# A nanobody against a Streptomyces DUF3263 protein

The target is a DUF3263 domain-containing protein from Streptomyces. The site is largely a hydrophobic helical surface with neighbouring loops.

Target sequence: MTLPDPEAGSPPPPAGEPAAVPCEPSVLQTIGIRYVLAVAARNLAPSARDRVIREDLGISPTAYFQLLNALLDSVDSLKVDPVTVYRLRRIRDSRREAREGDTP

Starting nanobody: QVQLQESGGGLVQAGGSLRLSCAASGRTDSILLMAWFRQTPGKEREFVAAIRWYRGDTLYADSVKGRLTISRGNAKNTVSLQMNVLKPDDTAVYYCAALAPIPYGFGTYWGQGTQVTVSS

Here is the predicted structure of the unmutated complex.
């Protein structure tokens, strides 16, 4: 489902379900993606990272990483910042491979 | 999840000023950013300004820099759009929007809009 055409008087999309993302990310989606990726791109130590997540984004670290993981798999994030997405995907995938290959 | 209500629209003469307000309710603690958009009939919504909810940094469309200012409002869970040196081209329905995280990305939430009419 695409974001409803912004015709005059249209109601907002249902709460709790994002509108289907159009072929290009919306301005708001682009800004949000950049804010989330920017925290991960700084490669902070865990305590500093968790503080920045709470102070700059206002969400829990658990919610942040769930969101980050979803964004790394999204086409919209690739359109916004492909270099950062590919780098972060590589880090995530290497950690997953190490855990799986290290199975006792 | 998030409800938005705009206010402060109206009729104003060119060169005048107007202050729009947007009150957020519901799960406002999850809001990442708030923004203003505007729309004239027959055109797509146009981005005007955004503010990061917690950090407070702002972003503006080039067409409005220097004339329109987004800020956190005086009342809790509000943002304002101060509109100065208004032109007839600023005539539009102004929409408040919020972006908040959801499990698989972001939710975008919209107010019902407030009409701003700038007469020459």
């Amino acid at each position: 489902m695409t974001l409803p055409d912004p015709e005059a008087g249209s109601p907002p999309p249902p709460a709790g379900e994002p509108a289907a993302v159009p072929c290009e990310p919306s301005v708001l989606q682009t800004i949000g993606i950049r804010y989330v990726l920017a925290v991960a791109a700084r490669n902070l130590a865990p305590s500093a990272r968790d503080r920045v997540i709470r102070e700059d984004l206002g969400i829990s670290p658990t919610a942040y990483f769930q969101l980050l993981n979803a964004l790394l798999d999204s086409v919209d994030s690739l359109k916004v910042d492909p270099v950062t997405v590919y780098r972060l995907r590589r880090i995530r995938d290497s950690r997953r491979e190490a855990r799986e290959g290290d199975t006792p | 999840q998030v409800q938005l209500q705009e206010s402060g629209g109206g009729l104003v003469q060119a060169g005048g000023s107007l202050r729009l307000s947007c009150a957020a309710s519901g799960r406002t603690d999850s809001i990442l950013l708030m923004a203003w958009f505007r729309q004239t009939p027959g055109k797509e919504r146009e981005f005007v300004a955004a503010i990061r909810w917690y950090r407070g940094d702002t972003l503006y469309a080039d067409s409005v820099k220097g004339r329109l200012t987004i800020s956190r409002g005086n009342a809790k869970n509000t943002v304002s759009l101060q509109m100065n040196v208004l032109k007839p081209d600023d005539t539009a329905v102004y929409y408040c929007a919020a972006l908040a995280p959801i499990p698989y990305g972001f939710g975008t939430y919209w107010g019902q809009g407030t009409q701003v009419t700038v007469s020459s």

All structures and outcomes here are computed, and none has been confirmed by experiment. Numbering runs sequentially along each chain, without an antibody scheme. Edited residues are always the binder's, and the starting nanobody is the first lead.

## Around target Ile31 and Tyr35

In CDR2, Arg52 rests on target Tyr35. Does Arg52 to Tyr undermine what the current lead does well?

No, predicted binding improves, and this variant becomes the lead. The pose shifts and Tyr52 touches both target Ile31 and Tyr35, probably because a ring suits this nonpolar patch better than a charge.

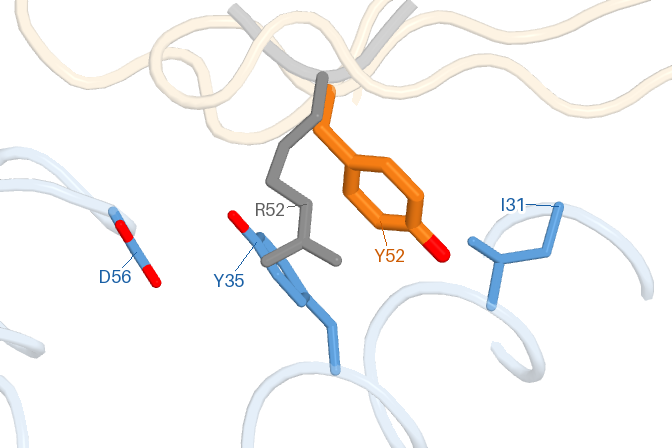
Arg52 to Tyr by target Ile31, Tyr35 and Asp56, with the old side chain gray, the new orange and target residues blue. In every panel, a dashed line is a polar contact in that particular model; a bond that most other predictions lack is treated as absent in the text.

Leu33 in CDR1 contacts target Leu28 and Ile31, and Tyr104 in CDR3 touches target Pro4. Should Leu33 to Ile with Tyr104 to Arg keep, gain or lose binding?

A gain is predicted, and both edits are carried forward. Ile33 adds target Tyr35 to its contacts, while Arg104 only grazes target Ala70. Fuller hydrophobic packing may explain the gain, though neither edit is tested alone.

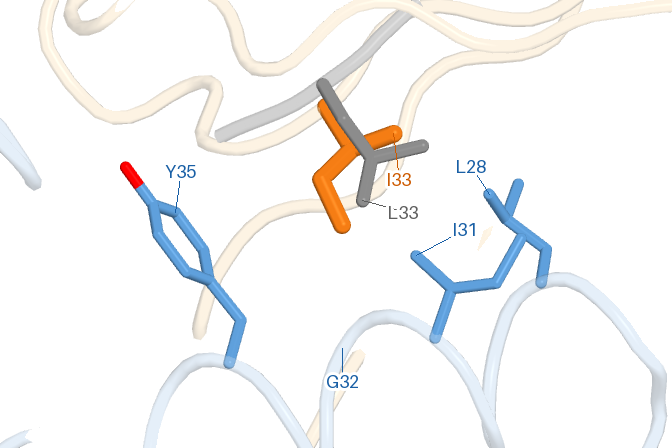
Leu33 to Ile among target Leu28, Ile31, Gly32 and Tyr35.

## The helical surface and the Asp56 edge

Ile31 in CDR1 brushes target Leu57. Phe106 in CDR3 lies against target Gln29, Gly32, Ile33, Val36, Leu67 and Leu71. Do Ile31 to Phe and Phe106 to Glu damage the interface?

Yes, predicted binding suffers badly. Phe31 remains peripheral, and Glu106 makes no lasting contact. A carboxylate is probably a poor match for this greasy surface.

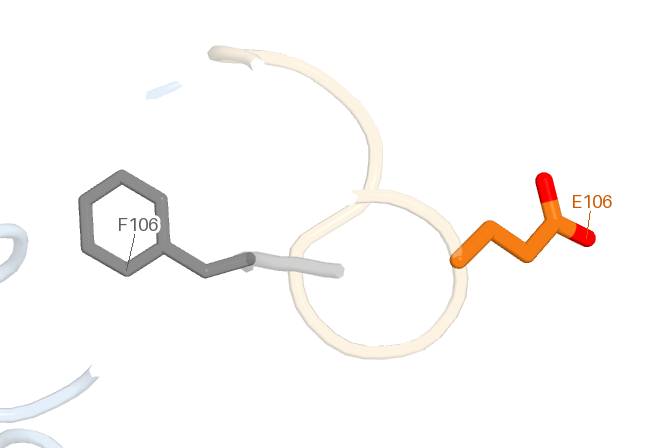
Phe106 to Glu, with the old binder overlaid on the new pose and no target residue near enough to draw.

In CDR2, Tyr54 covers target Asp56, Leu57 and Gly58, and Arg55 forms a salt bridge with that aspartate. What's the verdict on Tyr54 to Arg with Arg55 to Phe?

Very unfavourable, with much weaker predicted binding. Both new residues touch only target Asp56. Losing the ring's coverage and the salt bridge together may account for the drop.

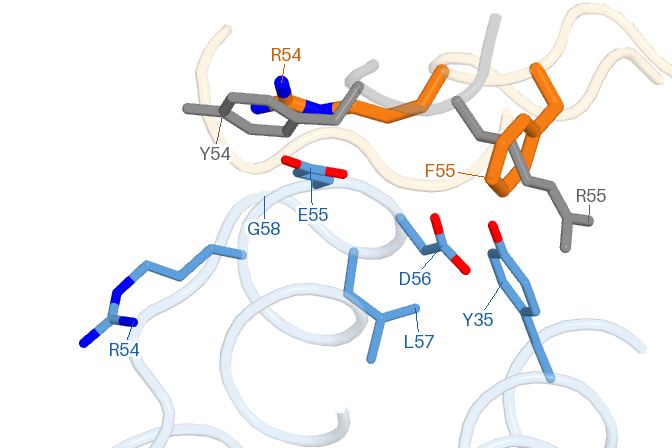
Tyr54 to Arg and Arg55 to Phe near target Glu55, Asp56, Leu57 and Gly58.

Leu59 in CDR2 sits against target Ile31, and Ala98 in CDR3 skims target Leu28. Do Leu59 to Gln and Ala98 to Leu undermine the current lead?

No, the variant keeps pace in the prediction, without replacing the lead. Both new side chains make only faint contact, suggesting some latitude at these positions.

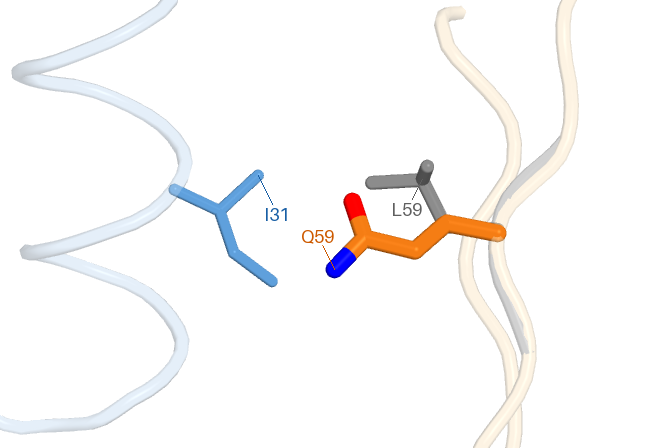
Leu59 to Gln beside target Ile31, with the old binder overlaid on the new pose.

Ser30 in CDR1 grazes target Ile59, while Phe106 spans the helical surface. Is Ser30 to Asp with Phe106 to Pro expected to keep, gain or lose binding?

It is likely to lose binding. Asp30 stays marginal. Pro106 retains a backbone hydrogen bond to target Gln29 but packs only against target Leu67 and Leu71, so it may be too short to cover the patch.

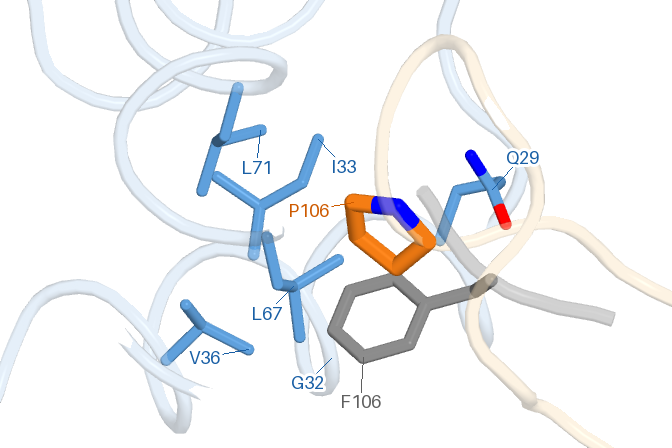
Phe106 to Pro facing target Gln29, Gly32, Ile33, Val36, Leu67 and Leu71.

In CDR2, Ala50 just reaches target Ile31, and Tyr54 lies over target Asp56 to Gly58. Do Ala50 to Val and Tyr54 to Pro harm the interface?

Yes, binding likely suffers. Val50 meets target Ile31 and Pro54 keeps the tyrosine's partners, but binder Ile33 loses target Leu28 and binder Leu59 loses target Ile31. Either edit could be unsettling its neighbours.

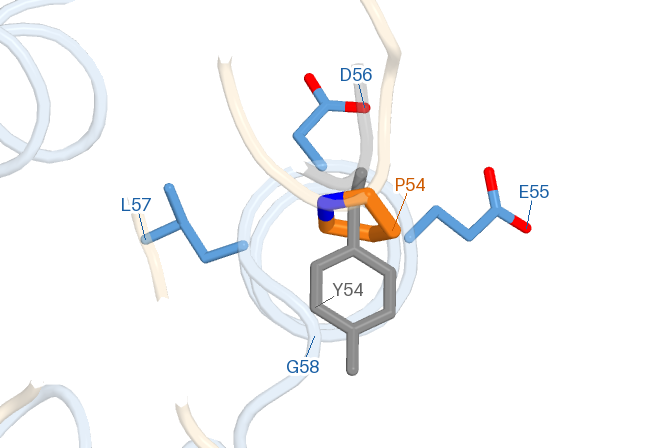
Tyr54 to Pro alongside target Glu55, Asp56, Leu57 and Gly58.

Arg55 pairs with target Asp56, and Phe106 fills the patch around target Ile33. What's the verdict on Arg55 to Lys with Phe106 to Leu?

Favourable: predicted binding improves, and this variant becomes the lead. Lys55 touches target Asp56 without a salt bridge. Leu106 keeps the backbone bond to target Gln29 and packs against target Gly32, Ile33, Leu67 and Leu71, while binder Leu99 gains target Gly32. The smaller leucine may let CDR3 settle better, but the credit cannot be divided between the edits.

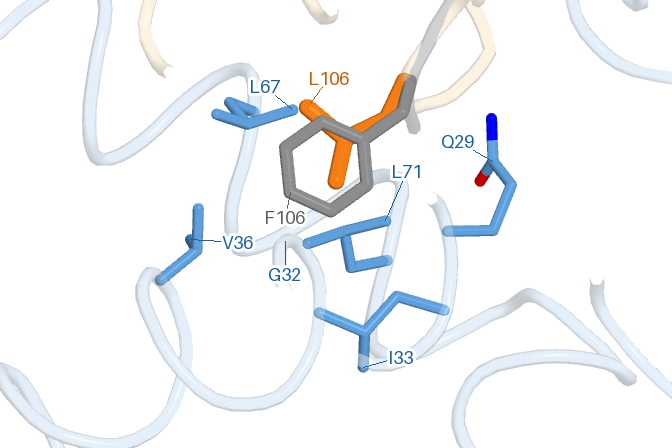
Phe106 to Leu near target Gln29, Gly32, Ile33, Val36, Leu67 and Leu71, with the old binder overlaid on the new pose.

## Target Leu28, Gln29 and the rim

Ala35 in CDR1 touches target Leu28, and Leu99 in CDR3 covers target Leu28, Gln29 and Gly32. Do Ala35 to Lys and Leu99 to Gly undermine the current lead?

Yes, predicted binding weakens. The nanobody takes a different pose, with Lys35 forming a salt bridge to target Glu24 and Gly99 making no stable contact. The new ion pair apparently cannot replace the hydrophobic packing.

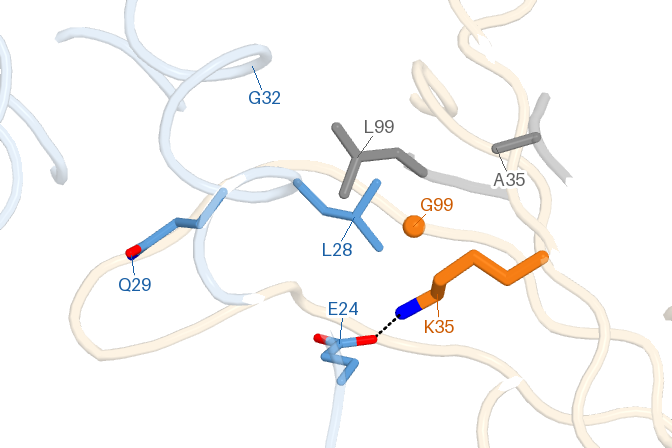
Leu99 to Gly and Ala35 to Lys with target Glu24, Leu28, Gln29 and Gly32.

In CDR3, Thr108 hydrogen-bonds to target Gln29, and Tyr109 has no consistent partner. Should Thr108 to Ile with Tyr109 to Gln keep, gain or lose binding?

It is likely to keep it, and the lead stands. Ile108 trades the hydrogen bond for packing against target Leu28 and Gln29, perhaps an even exchange. Gln109 stays unengaged.

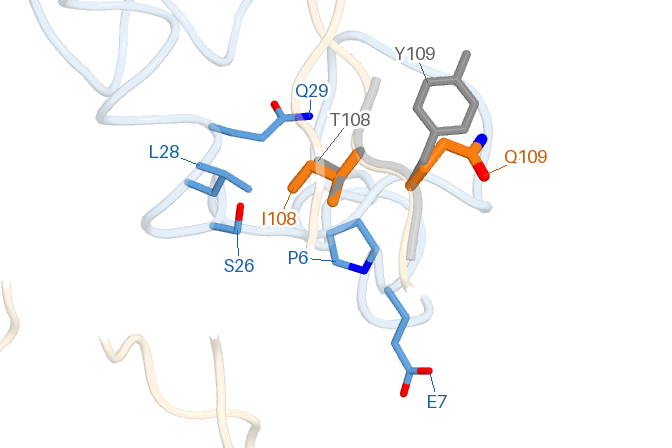
Thr108 to Ile and Tyr109 to Gln near target Pro6, Glu7, Ser26, Leu28 and Gln29.

Asp29 in CDR1 only skims target Gly58. Does Asp29 to Glu damage the interface?

No, binding likely holds, and the lead is unchanged. Glu29 is equally peripheral. Binder residues 108 and 109 pick up contacts with the target's N-terminal stretch, without evident benefit.

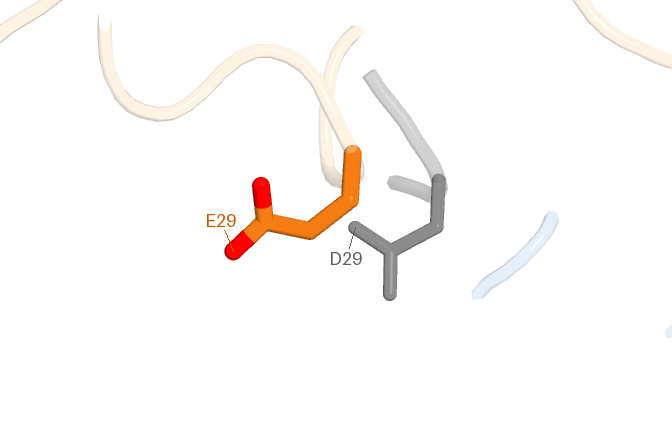
Asp29 to Glu, with no target residue close enough to draw.

## CDR2 and CDR3 contacts

Tyr54 now rests on target Leu57 and Gly58, and Leu106 occupies the hydrophobic patch. What's the verdict on Tyr54 to Arg with Leu106 to His?

Unfavourable, with weaker predicted binding. Both keep their packing partners, Arg54 adds target Asp56, and His106 hydrogen-bonds to target Gln29. Binder Pro101 loses target Leu67. The contacts explain little, though greater polarity against nonpolar surfaces may be costly.

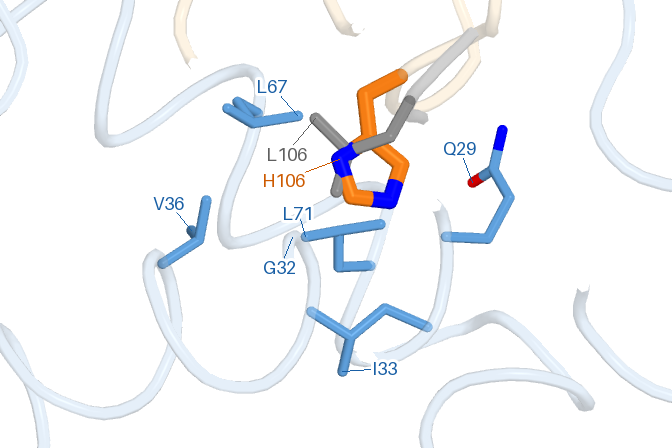
Leu106 to His among target Gln29, Gly32, Ile33, Val36, Leu67 and Leu71.

Leu99 lies on target Leu28, Gln29 and Gly32, and Thr108 bonds to that glutamine. Do Leu99 to Trp and Thr108 to Met undermine the current lead?

Yes, predicted binding falls sharply. Trp99 touches the same residues, and Met108 packs against target Leu28 and Gln29 without the hydrogen bond. That bond seemed dispensable with Ile108, so crowding by the larger side chains is plausible, though the contacts do not show it.

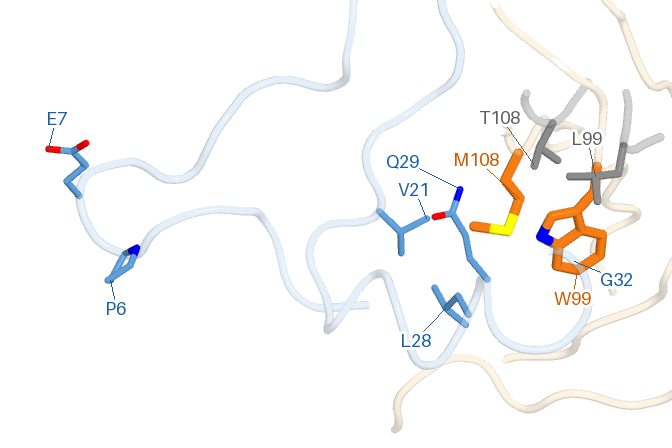
Thr108 to Met and Leu99 to Trp near target Leu28, Gln29 and Gly32.

Tyr52 contacts target Ile31 and Tyr35, while Tyr109 has no firm contact. Is Tyr52 to Phe with Tyr109 to Gln expected to keep, gain or lose binding?

It is expected to keep it, leaving the lead in place. Phe52 holds both partners and Gln109 remains free, suggesting that the ring at 52 matters more than its hydroxyl.

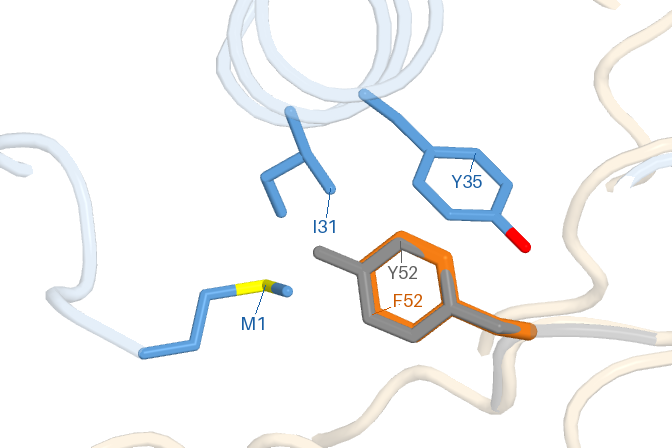
Tyr52 to Phe by target Met1, Ile31 and Tyr35, with the old binder overlaid on the new pose.

Leu106 packs against target Gly32, Ile33, Leu67 and Leu71. Does Leu106 to Asn damage the interface?

Yes, binding likely suffers. Asn106 touches only target Gln29 and loses the backbone hydrogen bond. The two side chains are similar in size, so this lone edit points to a need for hydrophobic character.

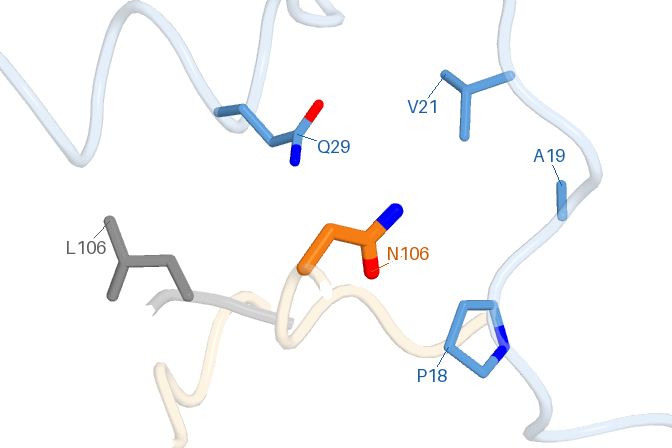
Leu106 to Asn near target Pro18, Ala19, Val21 and Gln29, with the old binder overlaid on the new pose.

Tyr54 covers target Leu57 and Gly58. What's the verdict on Tyr54 to Trp?

Neutral: predicted binding is about the same, and the edit is not kept. Trp54 preserves both contacts and adds a hydrogen bond to the backbone of target Leu57. Either ring seems adequate here.

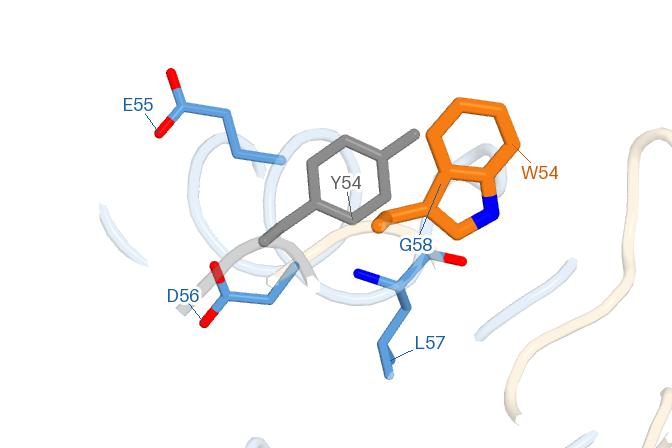
Tyr54 to Trp beside target Glu55, Asp56, Leu57 and Gly58.

## What the target favours

The best design carries Leu33 to Ile, Arg52 to Tyr, Arg55 to Lys, Tyr104 to Arg and Phe106 to Leu. Its interface is modelled with confidence, and its predicted binding is far better than the starting nanobody's.

Final sequence: QVQLQESGGGLVQAGGSLRLSCAASGRTDSILIMAWFRQTPGKEREFVAAIYWYKGDTLYADSVKGRLTISRGNAKNTVSLQMNVLKPDDTAVYYCAALAPIPRGLGTYWGQGTQVTVSS

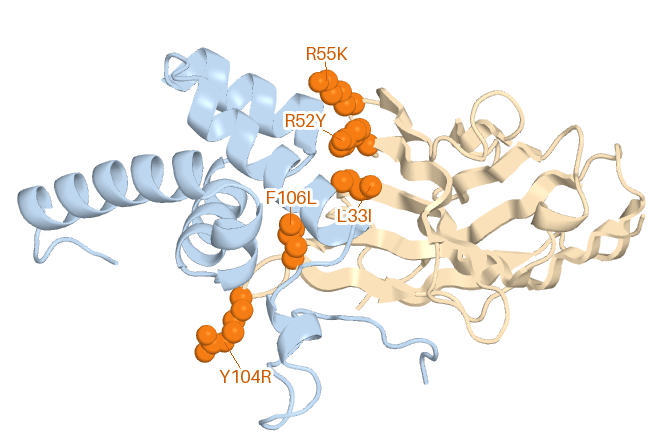
The whole final complex, with the target pale blue, the binder pale orange and the changed side chains as orange spheres.

The predictions favour hydrophobic coverage of the target's helices. Binder position 106 is best served by a nonpolar side chain such as leucine, facing target Gly32, Ile33, Leu67 and Leu71. Binder Ile33 and an aromatic ring at 52 cover target Ile31 and Tyr35, while binder Ala35 and Leu99 sit on target Leu28. At the edge, tyrosine or tryptophan at 54 suits target Leu57 and Gly58, and lysine at 55 can sit by target Asp56 without a salt bridge. Binder positions 29 and 109 appear tolerant.

The predictions argue against polar or charged residues at 106. Proline there, glycine or tryptophan at 99, lysine at 35, and arginine or proline at 54 also merit caution, although each appears only alongside another edit.